# Editing a minibinder against Desulfurella MoaD

The target was molybdenum cofactor biosynthesis protein MoaD from Desulfurella.

Target sequence: MIIRFYSTLREKVGKSVEINKDQVDIKSLIELLGIKDYIVDNNNLVIGTMILVNGKNILHINGLGTIVKNNDSVDFFPPAAGG

Starting binder: SLIEIIDSALDELKSLLKEVKGDAKLSKKVKTYIKATKQLKKNAIEVEDDEKLKNAIAQYAIEQKDSFINEIYSLMQ

Folding the sequences together gives this model.
Amino acid sequence: MIIRFYSTLREKVGKSVEINKDQVDIKSLIELLGIKDYIVDNNNLVIGTMILVNGKNILHINGLGTIVKNNDSVDFFPPAAGG
Amino acid sequence: SLIEIIDSALDELKSLLKEVKGDAKLSKKVKTYIKATKQLKKNAIEVEDDEKLKNAIAQYAIEQKDSFINEIYSLMQ
């Protein structure tokens, strides 16, 4: 699967990464990528976080339980920086 | 344009801020959503060459604005 990062996430983890797994849910993927502290607060996405699977918002699929397969692409857009 | 759609959502939230002006708790919540919507606009500008991603950001901005406005009105009673 191809994972792309935008805005301040690019500065933290780079533009993209490729992961070779048959499937994973979004919650586990966030933990595996090490980005939880940037986009999750108390088991919920911080307001303004947007996550797309093949261009479709996970809120229209299954939220954090959305399954990502090896041939999928995921886009992570972080919330506003603290301030 | 898709940026104008996000600006329309932002304008609605700013109008809501005026409606809750005198309630410090609700004003803080509305300001938080205004900040989040401003970030969505920045994200849409960043992906300007990708109409599919920009459209997804604009749709999210509208859906979050509608959901939030309903939440605030519910709290105002």

Every structure and every effect on binding described here was predicted computationally, not measured.

## Mutant 1: Q39N

With Q39N in place, the binder was predicted to engage the target better than the starting design did. On binder helix 2, Q39 had rested against target loop residues P79 and A80. Asparagine stayed against A80 and hydrogen-bonded to the backbone of target P78, so the shorter side chain probably placed its amide better. Binder K35 lost its hydrogen bond to target A81, and binder E46 came off target Y6, but the edit was carried forward.

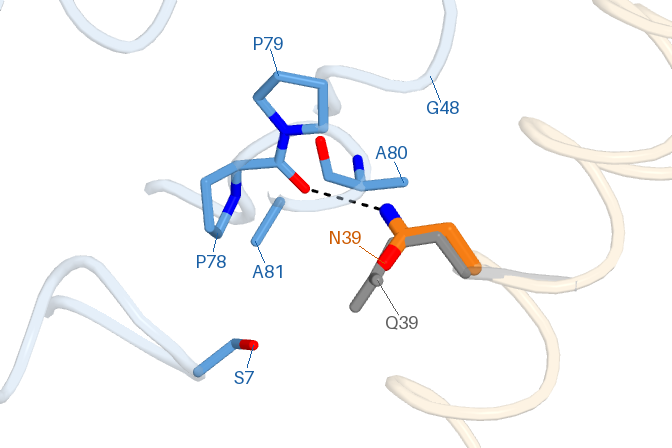
Q39N, with the old side chain gray, the new one orange, and target residues including P78, P79 and A80 blue. Throughout, dashed lines are the polar contacts of just the one model drawn; the text goes by what most predictions agree on, which may be fewer bonds.

## Mutant 2: L53N+A56N+I57L

When edited by L53N+A56N+I57L, the binder was expected to bind far less strongly than the best design so far. These helix 3 residues had covered a hydrophobic patch formed by target F77, L52 and M50, and the mutant could not be placed reliably. Burying asparagines there could be costly, although no single edit could be blamed.

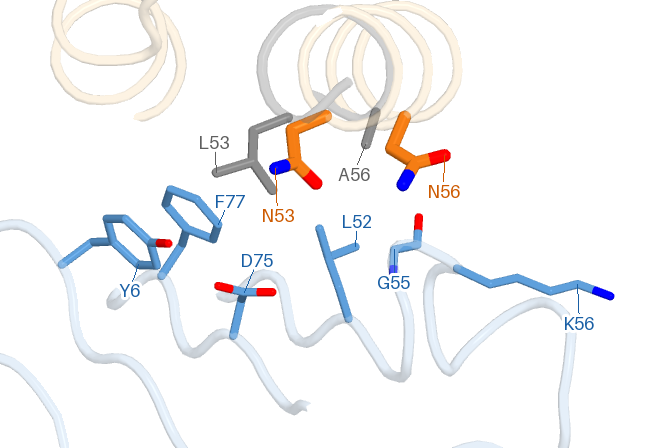
L53N and A56N laid onto the earlier design's pose, near target L52, D75 and F77.

## Mutant 3: I57L

I57L alone greatly weakened predicted binding relative to the best design so far. Isoleucine had sat against target M50 and F77, whereas leucine gave no trustworthy binding mode. Since the two are isomers, I suspected that side-chain shape mattered, at least among the neighbours this position then had.

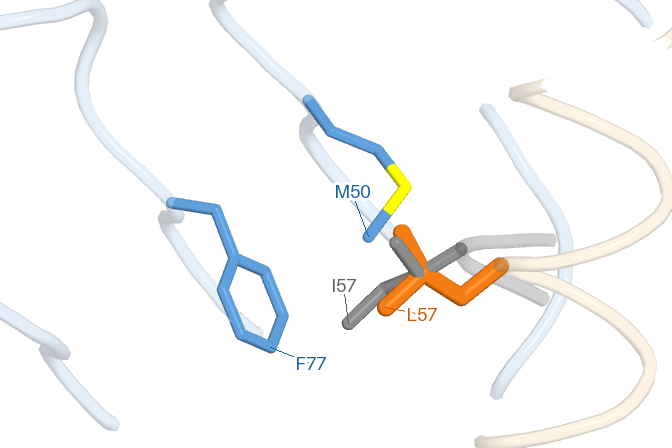
I57L superimposed on the earlier design's pose, beside target M50 and F77.

## Mutant 4: Y33R

For the Y33R mutant, modelled binding deteriorated from that of the best design so far. The helix 2 tyrosine had leaned on target I47, which arginine only grazed. A broad ring plausibly covered that hydrophobic side chain better than a flexible, charged one, and a new contact between binder L53 and target D75 did not compensate.

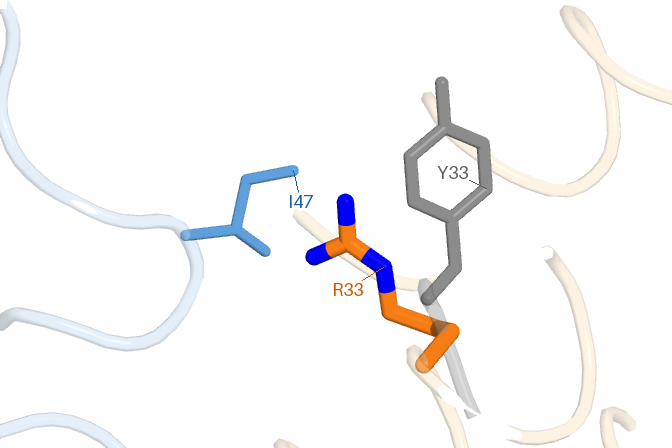
Y33R beside target I47.

## Mutant 5: A36I+N39H+Y60M

With A36I+N39H+Y60M in place, predicted engagement was worse than for the best design so far. On helix 2, I36 kept alanine's contact with target I47, and H39 hydrogen-bonded to the backbones of target P78 and A80, though binder K35 left A80. On helix 3, Y60 had touched target M50 and L59 and hydrogen-bonded to the T49 backbone; methionine retained only M50. That loss may have outweighed what histidine added.

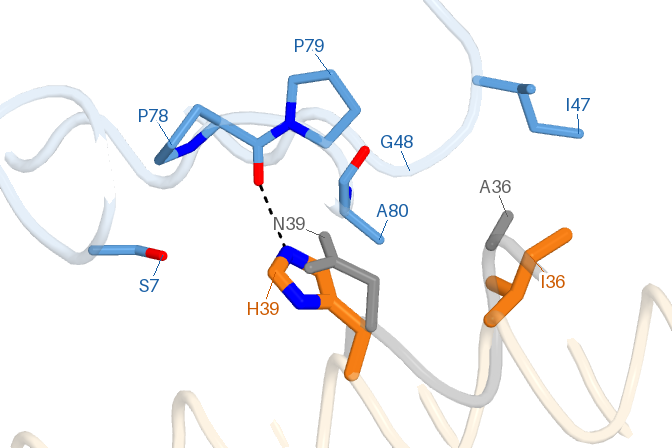
N39H and A36I near target I47, P78, P79 and A80.

## Mutant 6: Y60R

Edited by Y60R, the binder was predicted to bind less strongly than the best design so far. Like methionine, arginine kept target M50 but gave up T49 and L59. New contacts from binder L40, E46 and L53 to target M50, S7 and D75, respectively, did not make up the difference. Together, the two mutants suggested that this site preferred an aromatic ring.

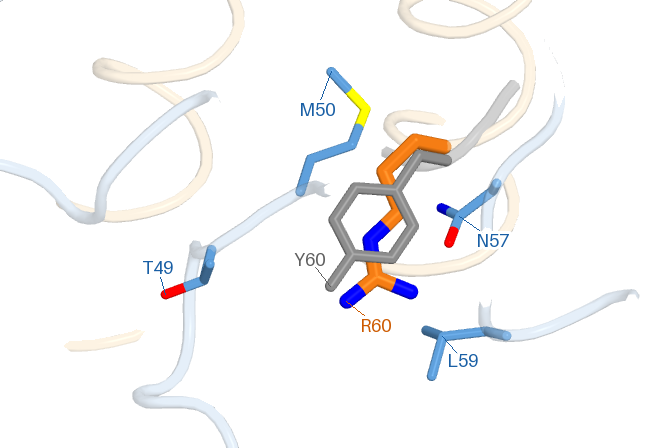
Y60R among target T49, M50, N57 and L59.

## Mutant 7: Q64L+F68H

Q64L+F68H, both on helix 3, left computed binding about level with the best design so far. Position 64 exchanged a glancing contact with target L59 for one with G48, while H68 merely brushed target I47, against which phenylalanine had rested. Either these changes mattered little or they offset each other. The binder carrying only Q39N remained the best design so far.

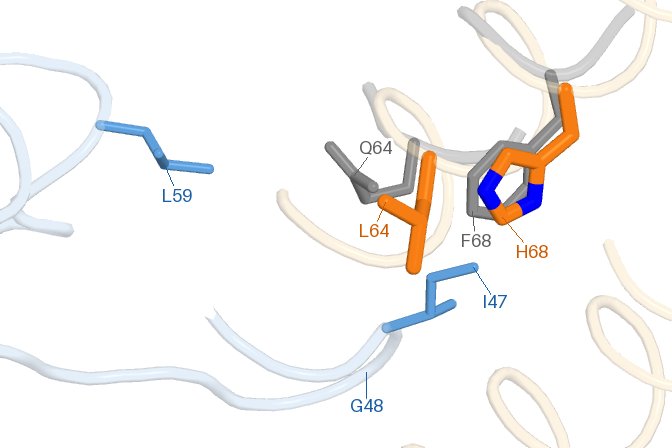
F68H and Q64L with target I47, G48 and L59.

## Mutant 8: N43E+E46A+Y60L

For N43E+E46A+Y60L, predicted binding fell far below that of the best design so far. No dependable complex emerged, leaving only the old contacts as clues. N43E put a charge where helix 2 had met target F77. E46A removed a side chain that had salt-bridged target R10 and hydrogen-bonded to the S7 backbone, and Y60L removed the ring beside target M50 and L59. Any of these could have contributed.

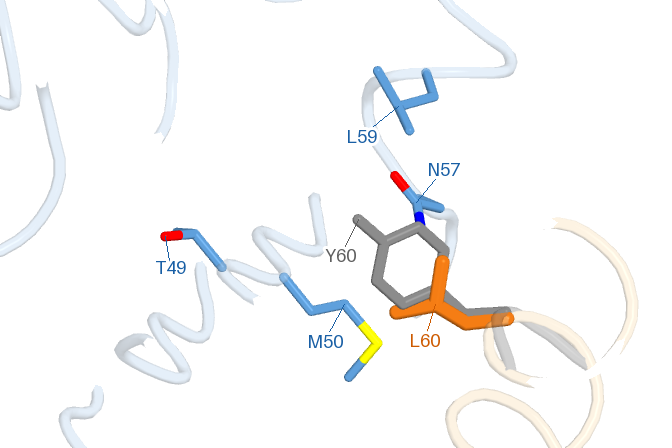
Y60L laid onto the earlier design's pose, near target T49, M50 and L59.

## Mutant 9: L53K

With L53K in place, the binder was predicted to engage the target better than the best design so far. Leucine had contacted target F77. Lysine instead lay along target L52 and D75, formed a salt bridge with D75 and hydrogen-bonded to Y6. A hydrocarbon stem with a charged tip seemed to suit this mixed surface on the target's strands, despite the nearby positive charge of target R4. Binder E46 also regained target Y6, and L53K was kept.

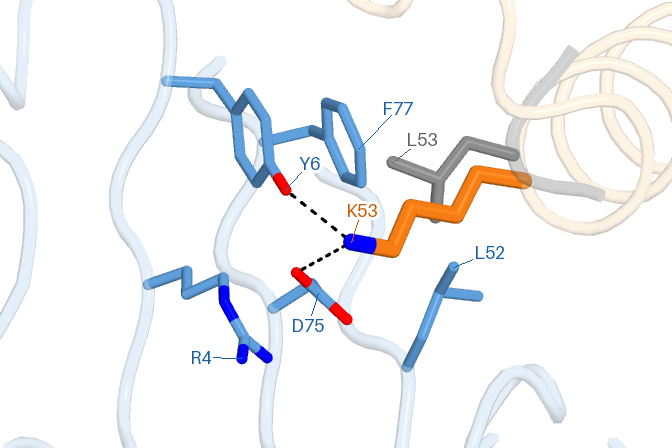
L53K among target R4, Y6, L52, D75 and F77.

## Mutant 10: N39M+K53P

Once edited by N39M+K53P, the binder was expected to bind much less strongly than the best design so far. Its position on the target was uncertain. Methionine could not reproduce asparagine's hydrogen bond to target P78, nor proline the lysine's bonds to target D75 and Y6. Proline, lacking a backbone NH, may also have distorted helix 3.

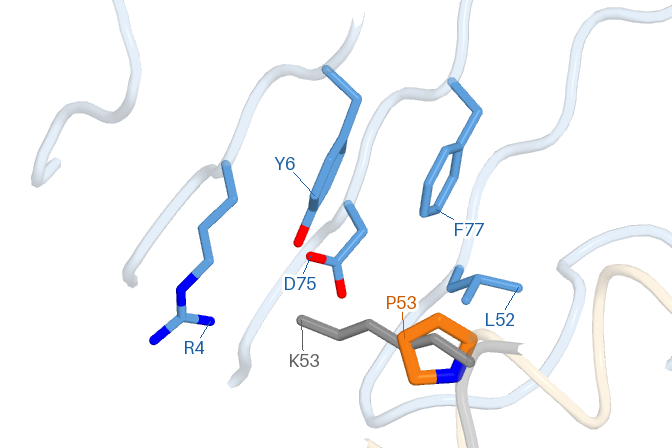
K53P superimposed on the earlier design's pose, near target Y6, L52 and D75.

## Mutant 11: Q64N

Q64N in the binder weakened modelled binding compared with the best design so far. Glutamine had only skimmed target G48, and the shorter asparagine made no lasting contact. Elsewhere, binder A36 left target I47 and binder E46 lost its salt bridge to target R10, while binder Q59 met target H60. The small local change did not readily explain these wider shifts.

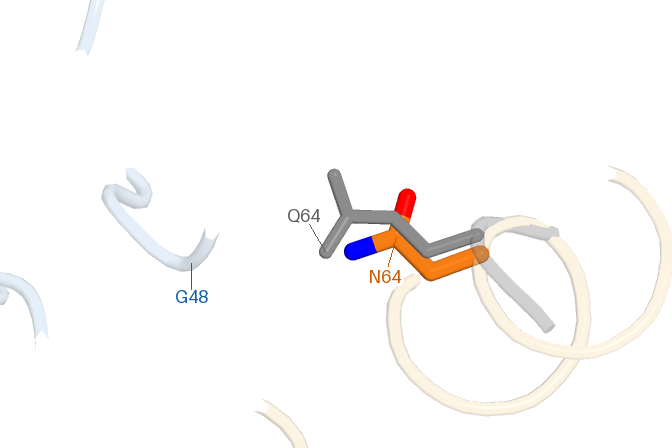
Q64N beside target G48.

## Mutant 12: K53R+Y60I+Q64S

For K53R+Y60I+Q64S, computed binding deteriorated sharply from the best design so far, and no credible arrangement of the complex was found. Arginine kept the charge at 53, but its bulkier tip may have fitted poorly among target D75, Y6 and R4. The mutant also lost the ring at 60 and shortened residue 64, both kinds of change that had already fared badly.

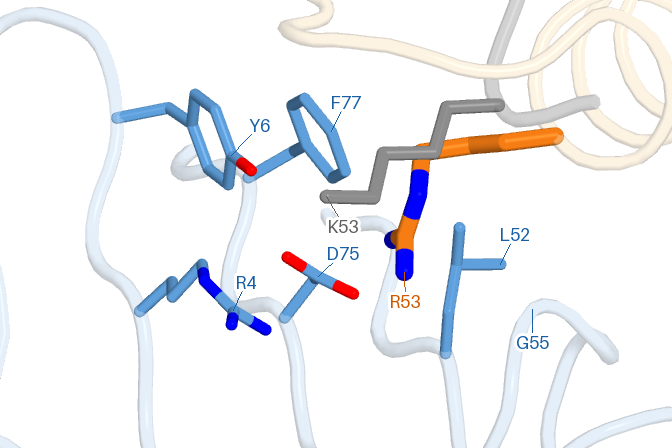
K53R laid onto the earlier design's pose, near target R4, Y6 and D75.

## Mutant 13: N43L+I57L+Y60F

With N43L+I57L+Y60F in place, predicted engagement was better than for the best design so far, and all three edits were kept. L43 offered target F77 a hydrophobic partner in place of an amide, while L57 held target M50 but left F77. F60 lay across target G48, T49 and M50, giving up the L59 contact and the hydrogen bond to T49. Binder Q64 gained a hydrogen bond to the target G48 backbone, although binder A36 and K53 released target I47 and L52, respectively.

Since I57L had been so damaging alone, its effect apparently depended on its surroundings, which now included L43, K53 and F60.

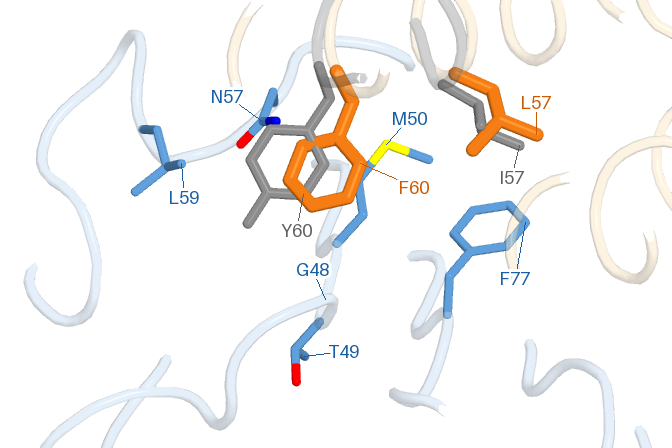
Y60F and I57L with target G48, T49, M50, L59 and F77.

## Mutant 14: A56D

Edited by A56D, the binder was predicted to bind less strongly than the best design so far. Aspartate kept alanine's contact with target L52 and added M50, probably paying to bury a charge against hydrophobic side chains. Binder E46 also lost its hold on target Y6 and S7. New contacts with target I47 and the G55 backbone were not enough to compensate.

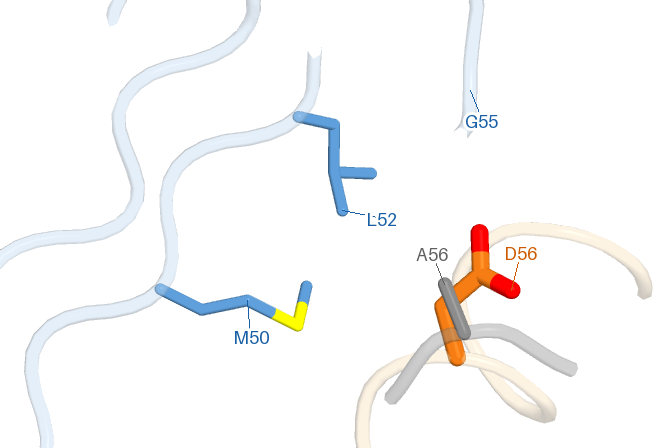
A56D beside target M50, L52 and G55.

## Mutant 15: I5T+E48S

I5T+E48S strengthened predicted binding over the best design so far, and both edits were carried forward. Neither position 5, on helix 1, nor position 48, in a loop, contacted the target consistently before or after. Binder V47 switched from target F77 to Y6, binder K53 and A56 gained target F77 and M50, respectively, and binder E46 drew away from target Y6 and S7. The helices may have settled differently, but the contacts offered no direct explanation.

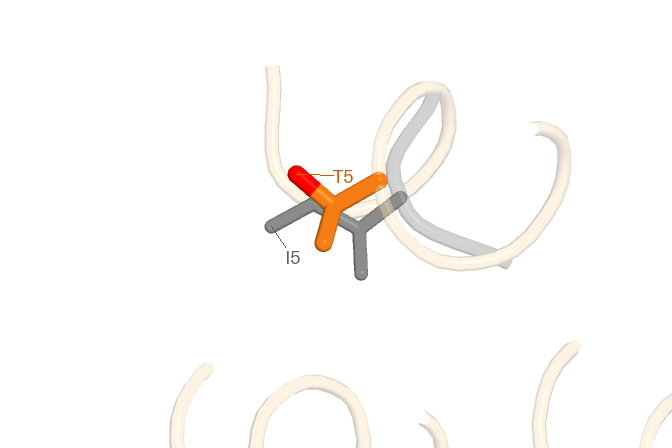
I5T, with no target residue close enough to be drawn.

## Mutant 16: S27A+Y33R+Y73R

For S27A+Y33R+Y73R, modelled binding dropped below that of the best design so far. Positions 27, on helix 2, and 73, on helix 3, stayed off the interface. This time R33 touched target I47 more fully than tyrosine had, and binder K53 gained a hydrogen bond to target Y6. However, binder F68 lost I47, and binder Q64 lost its hydrogen bond to target G48. Arginine may again have been a poor neighbour for that loop, though its effect was not isolated here.

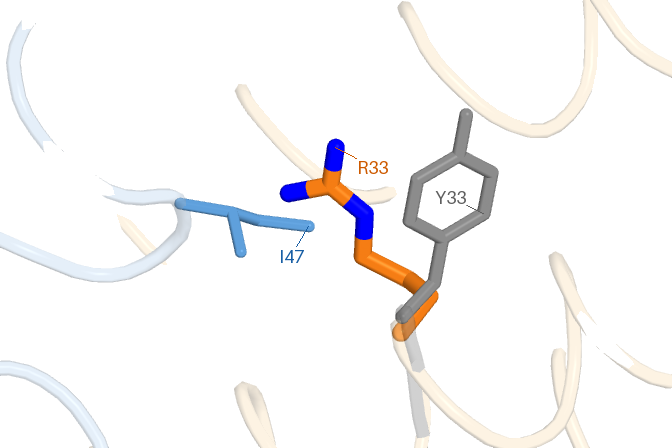
Y33R next to target I47.

## Mutant 17: E4D

With E4D in place, the binder was predicted to engage the target about as well as the best design so far. Neither acidic side chain on helix 1 made a persistent target contact. Binder K35 lost its hydrogen bond to target A81, and binder K53 its salt bridge to target D75, so individual contacts did not always track the outcome. The edit was not kept.

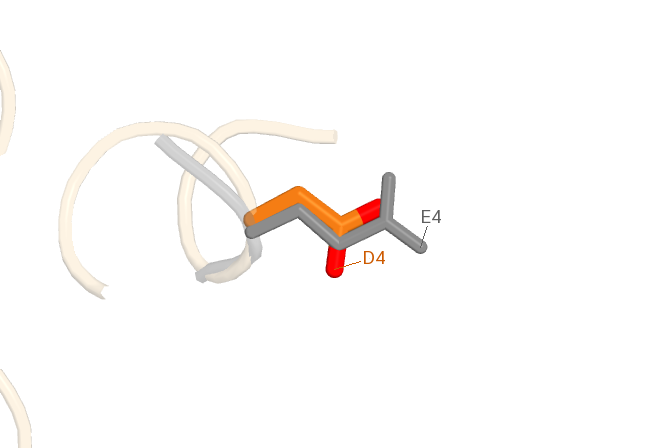
E4D, with no target residue near enough to appear.

## Mutant 18: L43I+L57F

When edited by L43I+L57F, the binder was expected to bind far less strongly than the best design so far. I43 still met target F77, and F57 still met target M50 and F77, so those contacts did not explain the drop. Binder K35 lost target A80 and A81, while binder V47 and Q59 gained target F77 and H60, respectively. Beta branching at 43 or extra bulk at 57 may have shifted how the helices sat.

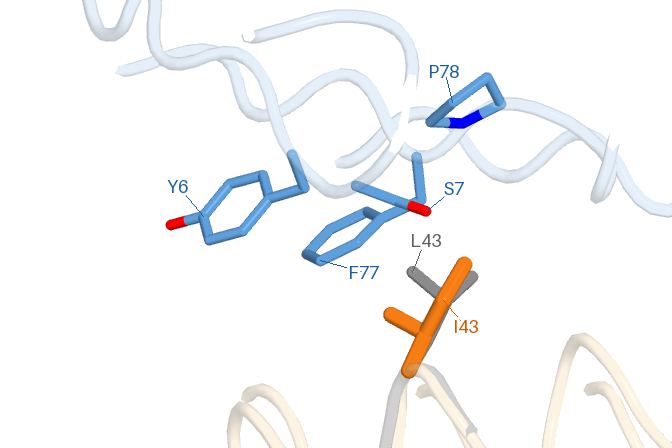
L43I near target Y6, S7, F77 and P78.

## The best design and what MoaD wants from a binder

The best design overall was mutant 15, carrying I5T+Q39N+N43L+E48S+L53K+I57L+Y60F. It was predicted to bind far better than the starting design, through a confidently modelled interface.

Final binder: SLIETIDSALDELKSLLKEVKGDAKLSKKVKTYIKATKNLKKLAIEVSDDEKKKNALAQFAIEQKDSFINEIYSLMQ

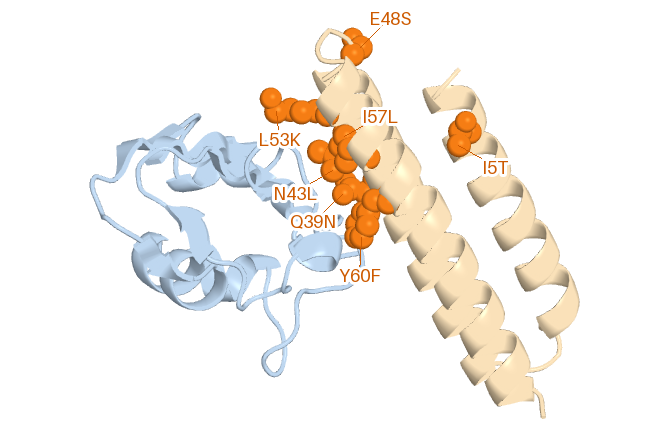
The whole final complex, with the target pale blue, the binder pale orange, and side chains that differ from the start as orange spheres.

The predictions favored a hydrophobic centre over target M50, L52 and F77, supplied by leucines at binder 43 and 57, a small alanine at 56 and an aromatic ring at 60. These were best judged together, since leucine at 57 was tolerated only alongside other edits. Binder V47 and F68 extended the cover to target Y6 and I47.

Around that centre, they favored polar side chains of suitable reach, above all asparagine at 39 for the target P78 backbone and lysine at 53 for target D75. Binder K35, E63 and Q64 added hydrogen bonds to target A81, H60 and G48, respectively.

They disfavored aspartate at binder 56, arginine at 33 or 60, and asparagine at 64. Combinations that removed the ring at 60, put proline at 53, or paired isoleucine at 43 with phenylalanine at 57 also lowered predicted binding.